# Side-chain choices in a minibinder for a Streptomyces carrier protein

The starting design was an 87-residue minibinder that laid helices 3 and 4, and the loop joining them, against a carrier domain-containing protein from Streptomyces.

Target sequence: MTTVQPTEAQITATLKTALTDVLEPADLAHVDLDAIGPHTPLLSLPLDSITLVGAMSRIETEYRVFIPEQKAFAFKTVADLAGFVQERVQAKAARTAQ

Starting design: SIREEIRREAIEKLEELKGELKDDPGLYNRAEAVLEEVKKSKSESKLALVLASLKAAVNGVKANLDPYEREEMLTVIFTKAYNILRQ

The two are predicted to dock like this:
């Protein structure tokens, strides 16, 4: 049975994959993917407006949730992003149960 | 040109989204308003950002978001795109 709630670690791993998909090779070369964890500030990543939209889109696709761009710009850390995704998954499950 | 290629792709994504909205006249009309602005815009940078947002919208539709989040997503993205192109 697959869990409904993704873990922070799973969401962090999805973000790492998204970074490899959206970043140009030159920017990706400066990212230490192994060092990325929940405490990592999102502003430390070489994301611009276009690549941020792309990275969030990949996370949205994986977990079937919507991450409004305005919220994405407000996340301080990977943990904030992961918590938001978890909240949206839970809210979706609550809507489906009703 | 690069700008015209971006415009063409943005139009393509909008037409794809409109195809998913035939039963939602409010969102369909919003998509039409964005389409008109995409056709008029002279800004490569605005069109590029709008295209990125439209690609995310297509992906969200393909991800089969629940109806509440799908409505929220399309409303947010069409409003953003319209405002970007009109500024």
């Amino acid at each position: 049975m697959t869990t409904v709630q993704p873990t922070e670690a799973q969401i962090t791993a999805t973000l790492k994959t998204a970074l490899t998909d959206v970043l140009e090779p030159a920017d990706l070369a400066h990212v230490d993917l192994d060092a990325i964890g929940p405490h990592t500030p999102l502003l430390s990543l070489p994301l611009d407006s276009i690549t941020l939209v792309g990275a969030m889109s990949r996370i949205e696709t994986e977990y079937r949730v919507f991450i409004p761009e305005q919220k994405a710009f407000a996340f301080k850390t990977v943990a904030d992003l992961a918590g938001f995704v978890q909240e949206r998954v839970q809210a979706k499950a609550a809507r489906t149960a009703q | 040109s690069i700008r015209e290629e971006i415009r063409r792709e943005a139009i393509e994504k909008l037409e794809e989204l409109k195809g998913e909205l035939k039963d939602d006249p409010g969102l369909y009309n919003r998509a039409e308003a964005v389409l008109e602005e995409v056709k008029k815009s002279k800004s490569e940078s605005k069109l590029a950002l709008v295209l990125a947002s439209l690609k995310a919208a297509v992906n969200g539709v393909k991800a089969n978001l629940d109806p509440y989040e799908r409505e929220e997503m399309l409303t947010v993205i069409f409003t953003k795109a319209y405002n970007i192109l009109r500024q």

Every structure and binding outcome described here was computed rather than measured.

Along helix 3, binder L49, A52 and A63 rested against target S49, I50 and T61, respectively, and binder N59 hydrogen-bonded to target S57. The connecting loop met target R64, V65, K92 and R95. Helix 4 gathered several side chains around target F66 and formed salt bridges to target R88 and E69. The binder had an E69 of its own, also in helix 4.

Each candidate was made from, and compared with, the working design, meaning the best design up to that point.

## Target F66 and the basic residues K92 and R95

Predicted affinity fell sharply for the M73W candidate. Binder M73, in helix 4, had lain against the ring of target F66, and with tryptophan there the binder could not be placed reliably. Methionine is slender and flexible, so a rigid double ring may have been too much for the space. M73 was retained.

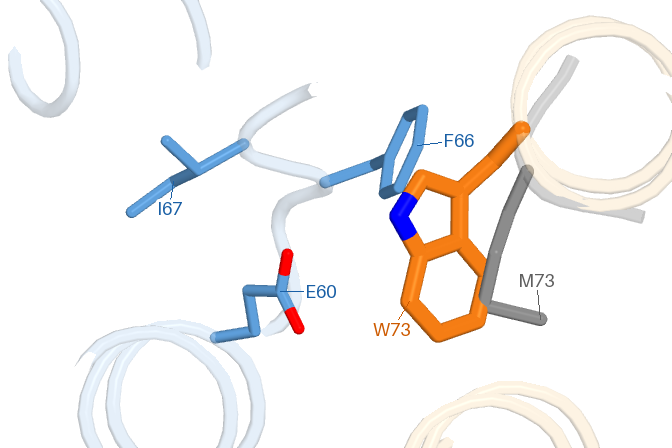
M73W is laid onto the earlier design's pose, with the old side chain in gray, the new one in orange and target E60, F66 and I67 in blue. In every panel, a dashed line is a polar contact in that particular model; the text goes by what most predictions agree on, which may be fewer bonds.

Once D66A was introduced, the modelled interaction weakened greatly. In the binder's loop, D66 had touched target K92 and formed a salt bridge with target R95. The alanine candidate had no dependable binding position, which suggested that a negative charge beside these basic residues helped locate the loop. It was set aside.

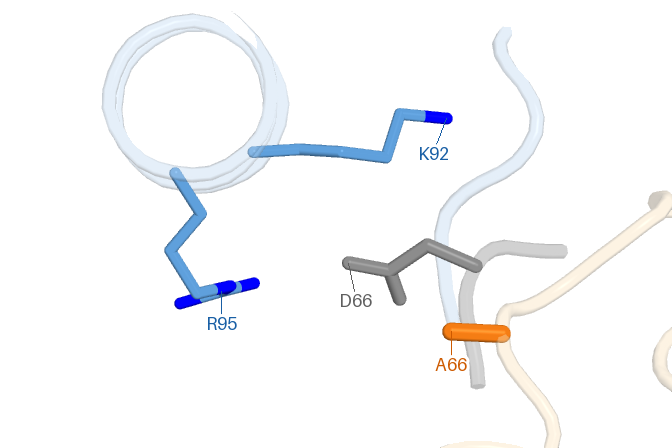
D66A is shown with target K92 and R95.

Following D66S, the target was expected to be bound far more weakly than by the working design. The aspartate's contacts with target K92 and R95 again gave way to an uncertain placement. Serine can form hydrogen bonds but has no charge, so polarity alone appeared insufficient, and D66 stayed.

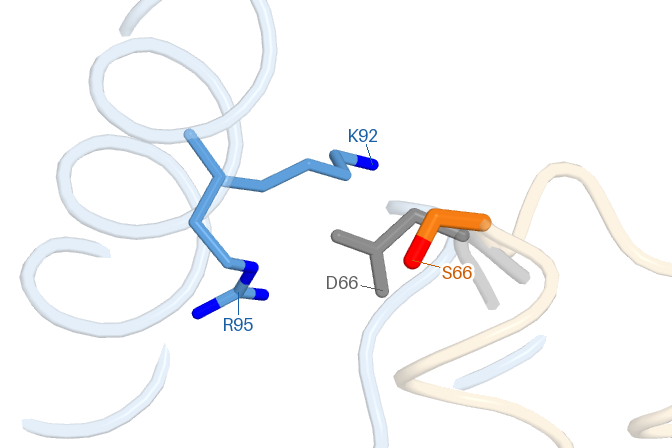
D66S is laid onto the earlier design's pose beside target K92 and R95.

## Along helix 4

K80T made the design a much stronger predicted binder. Binder K80 had leaned on target E69 and formed a salt bridge with it, whereas threonine only grazed that residue. The contacts did not explain the gain. One possibility was that immobilizing and partly dehydrating a long lysine cost more than the ion pair repaid. K80T entered the working design.

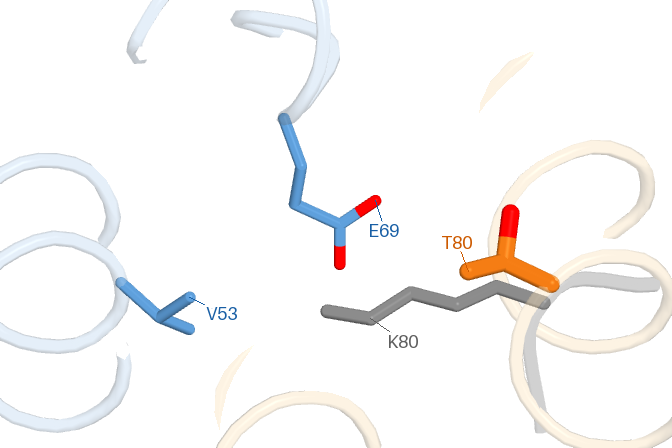
K80T is shown with target V53 and E69.

For this binder, Y68F was about neutral for computed binding. Both rings, early in helix 4, lay against target R95, so the tyrosine hydroxyl seemed to contribute little. With no clear gain, the working design kept Y68.

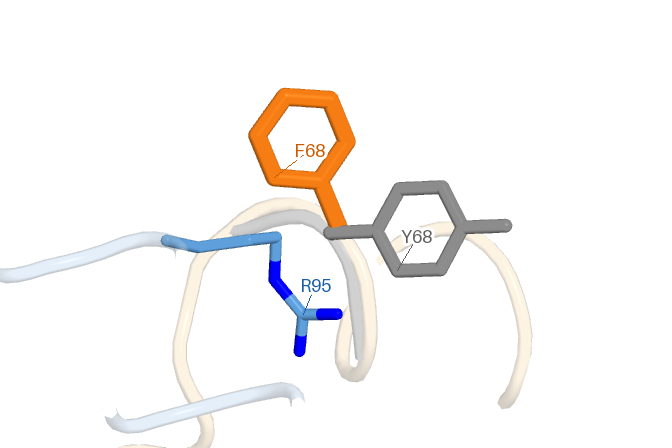
Y68F is shown with target R95.

## The connecting loop and its flanking helices

Predicted affinity dropped steeply for the candidate combining A63Q and L65Y. At the end of helix 3, binder A63 had only brushed target T61 and R64, and glutamine settled against T61. In the loop, tyrosine kept the leucine's contacts with target R64 and V65, reached F66 and hydrogen-bonded to the V65 backbone. However, binder N59 lost its hydrogen bond to target S57. The larger side chains may have displaced helix 3, though neither could be blamed individually. Both were discarded.

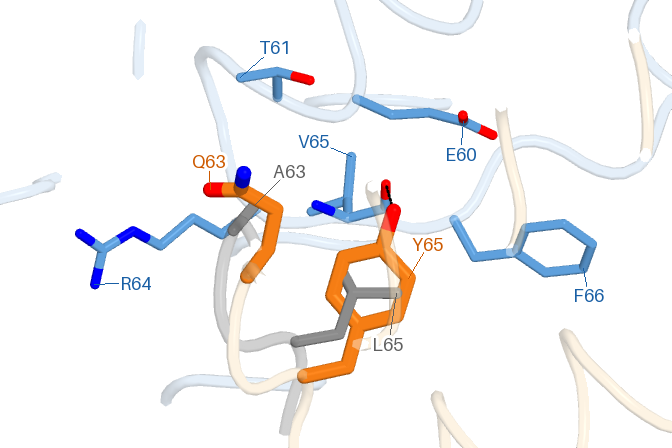
A63Q and L65Y are shown with target E60, T61, R64, V65 and F66.

Once N64G was introduced, the modelled interaction strengthened. Binder N64, in the loop, had made no consistent contact with the target, and glycine scarcely reached target R64, but neighboring binder L65 now met target F66. Glycine allows backbone angles that are costly for most residues, so it may have let the loop turn more comfortably. N64G joined K80T in the working design.

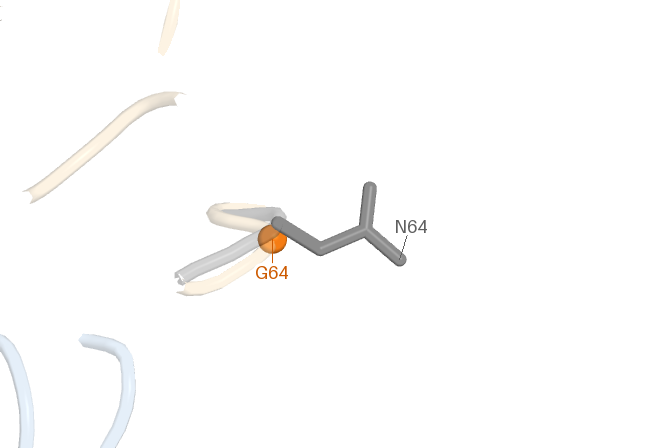
N64G is shown with no target residue close enough to be drawn.

Following N59D and V76L together, the target was predicted to be held far less tightly than by the working design. In helix 3, aspartate lost the asparagine's hydrogen bond to target S57 and only skimmed S57 and T61. In helix 4, leucine kept the valine's contact with target F66 and added target P68. Aspartate lacks the amide's hydrogen-bond donor, and leucine needs more room than valine, so either could have been responsible. Neither was carried forward.

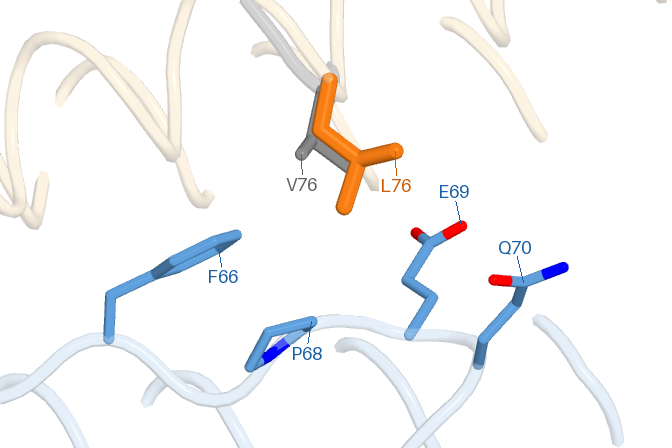
V76L is shown with target F66, P68, E69 and Q70.

L65W left the design a much weaker binder in the prediction. The loop leucine had fitted against target R64, V65 and F66, while tryptophan yielded no trustworthy arrangement of the complex. Together with the earlier candidate containing L65Y, this suggested limited room for an aromatic ring. L65 remained.

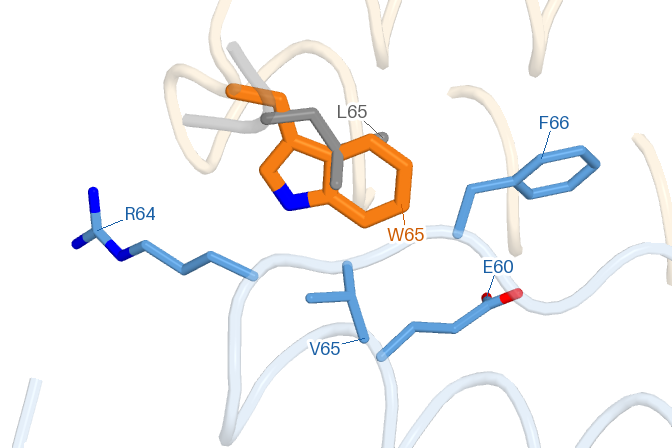
L65W is shown with target E60, R64, V65 and F66.

## Target R88 and the surface around target V53

For this binder, E72I severely hindered predicted binding and was not adopted. Binder E72, in helix 4, had both touched target F66 and formed a salt bridge with target R88. Isoleucine preserved only the F66 contact. Nearby, binder E69 gained a salt bridge to target R95 but no longer packed against V65 and F66, and binder L65 also lost F66. The charge at position 72 probably helped hold this whole region in register.

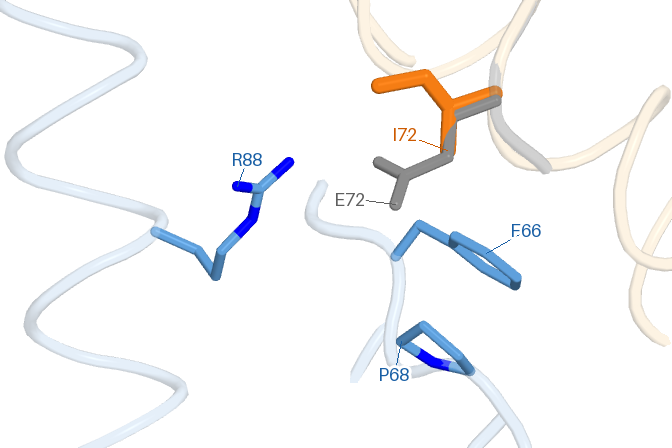
E72I is shown with target F66, P68 and R88.

Predicted affinity went far down for the candidate carrying A52T and E72S. Binder A52, in helix 3, had been in marginal contact with target I50 and V53, and binder E72 had engaged target F66 and R88. With both replaced, no reliable complex emerged. Loss of the charge was a plausible cause, but the branched threonine could also have contributed. The pair was dropped.

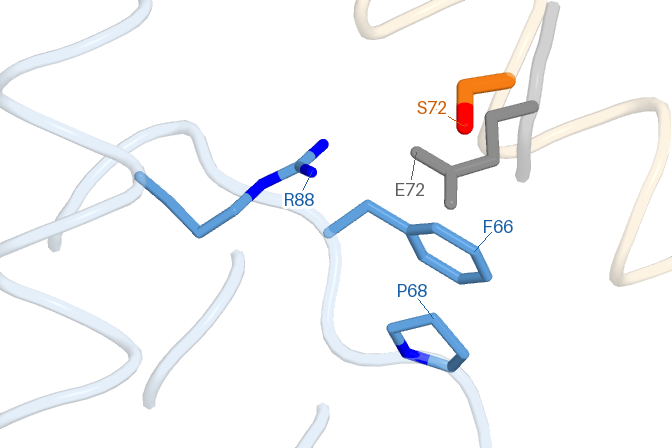
E72S is shown with target F66, P68 and R88.

Once A52F was introduced, the computed interaction became much weaker. Phenylalanine pressed on target V53, which alanine had hardly reached, but binder L49, N59 and A63 lost their respective contacts with target S49, S57 and T61. The ring seemed to act as a wedge beneath helix 3, and A52 was kept.

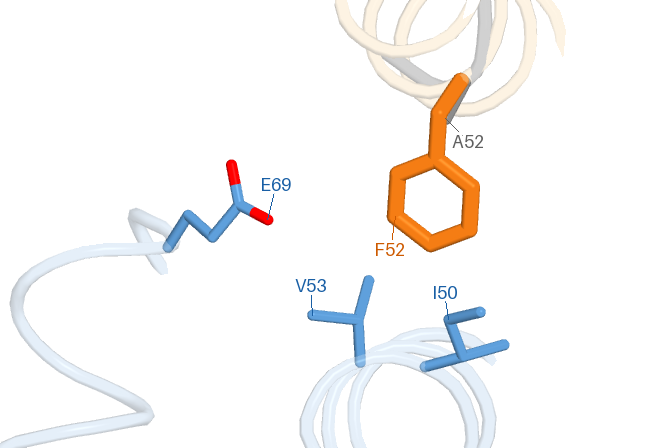
A52F is shown with target I50, V53 and E69, with the old binder laid onto the new pose.

Following E72R, the target was expected to be bound far more poorly than by the working design. The glutamate's contacts with target F66 and R88 gave way to an unresolved binding position. Arginine would have put a positive charge beside target R88, probably turning attraction into repulsion. The substitution was rejected.

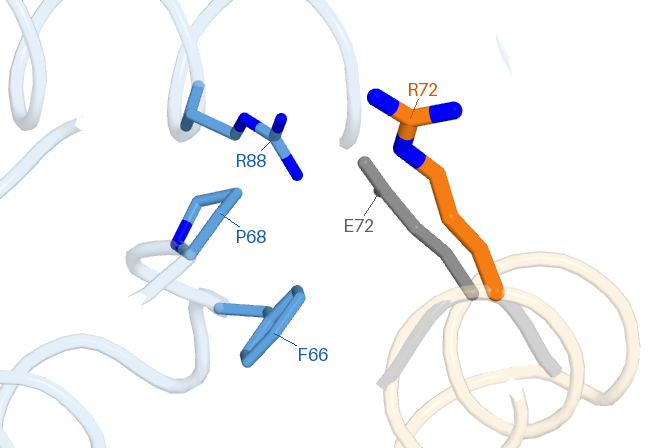
E72R is laid onto the earlier design's pose beside target F66, P68 and R88.

E69N with E72R left a far weaker predicted binder. Both helix 4 glutamates had paired with target R88 and touched F66, and binder E69 had also met target V65 and hydrogen-bonded to the F66 backbone. The candidate docked differently, with binder N69 making no lasting contact and R72 just approaching target E24, D27 and D48. Removing both acids apparently undid the charge match with the original site, and the working design was unchanged.

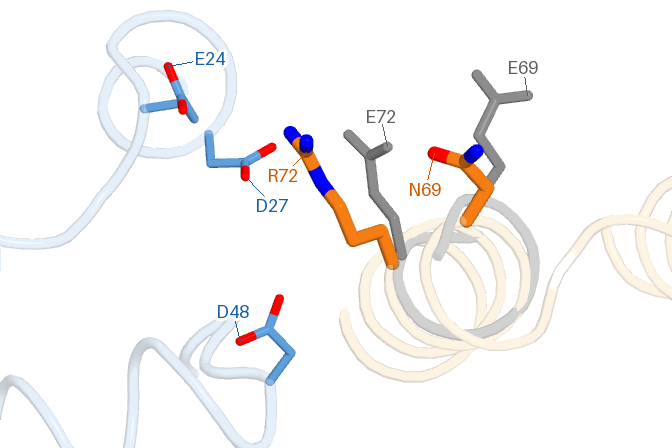
E69N and E72R are shown with target E24, D27 and D48, with the old binder laid onto the new pose.

## The middle of helix 3 and neighboring helix 4

For this binder, A56Y greatly hindered modelled binding. The helix 3 alanine had sat just within reach of target V53, S57 and E60. Tyrosine hydrogen-bonded to E60 and met target F66, but binder L49, N59 and A63 lost the same contacts as with A52F. Here too, a large ring probably gained local contacts by unseating its helix. A56 stayed.

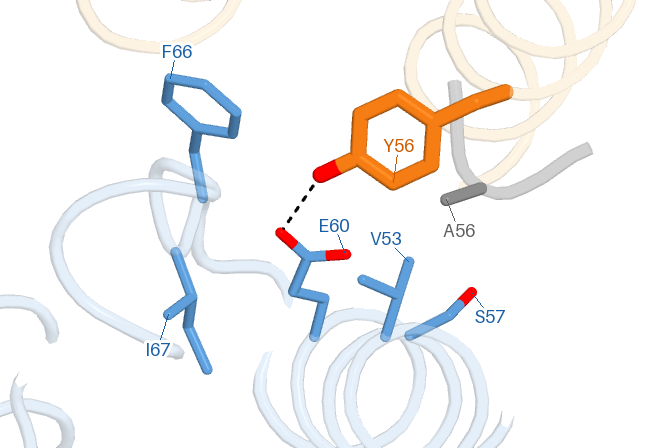
A56Y is shown with target V53, S57, E60, F66 and I67.

Predicted affinity went down for the A52V candidate. Valine made fuller contact with target I50 and V53 than alanine had, so the contacts alone did not account for the decline. The penalty was smaller than with phenylalanine, consistent with a tight space in which added bulk became increasingly costly. Valine is also less favorable in a helix than alanine, which was retained.

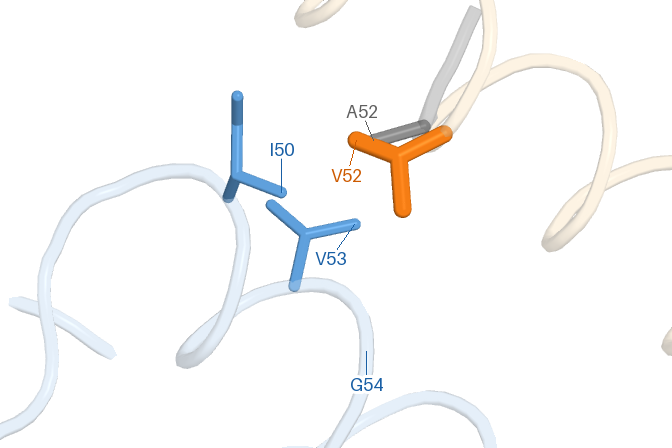
A52V is shown with target I50, V53 and G54.

Once S53L and V76S were introduced together, the modelled interaction grew stronger. In helix 3, binder S53 had hydrogen-bonded to target E69, and leucine instead packed against target V53 and E69. In helix 4, serine kept the valine's contact with target F66 and supplied a new hydrogen bond to target E69. The binder's own E69 also gained a salt bridge to target R95. The pair may have added nonpolar packing while preserving a polar partner for target E69, but neither substitution was tested alone. Both were carried forward.

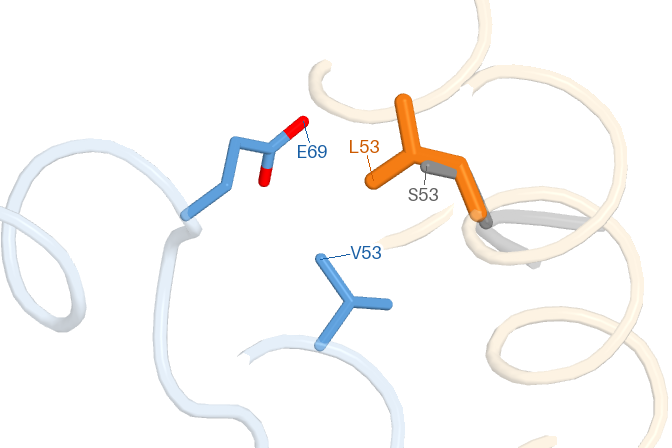
S53L is shown with target V53 and E69.

## The whole interface

The best design of the series carried S53L, N64G, V76S and K80T. It was predicted to bind far better than the starting design, and its interface was modelled with confidence.

Final design: SIREEIRREAIEKLEELKGELKDDPGLYNRAEAVLEEVKKSKSESKLALVLALLKAAVNGVKAGLDPYEREEMLTSIFTTAYNILRQ

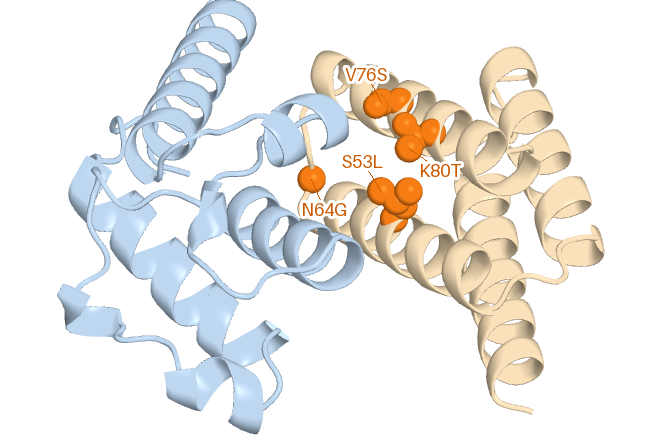
The whole final complex is shown with the target in pale blue, the binder in pale orange and the side chains that differ from the start as orange spheres.

The predictions favored acidic binder side chains opposite the target's arginines: D66 facing R95, E72 facing R88, and binder E69 reaching both while hydrogen-bonding to the target F66 backbone. Around that phenylalanine and its loop, they favored the nonaromatic binder residues M73 and L65, with glycine at position 64. Either tyrosine or phenylalanine served at binder position 68.

On helix 3, they favored alanine at positions 52 and 56, with L49, N59 and A63 seated along the target helix. Near target E69, they preferred threonine to lysine at binder position 80, and leucine at 53 combined with serine at 76.

The changes to avoid, according to the predictions, were removing the negative charge at binder position 66 or 72, enlarging position 52, and placing a bulky aromatic ring at 56, 65 or 73.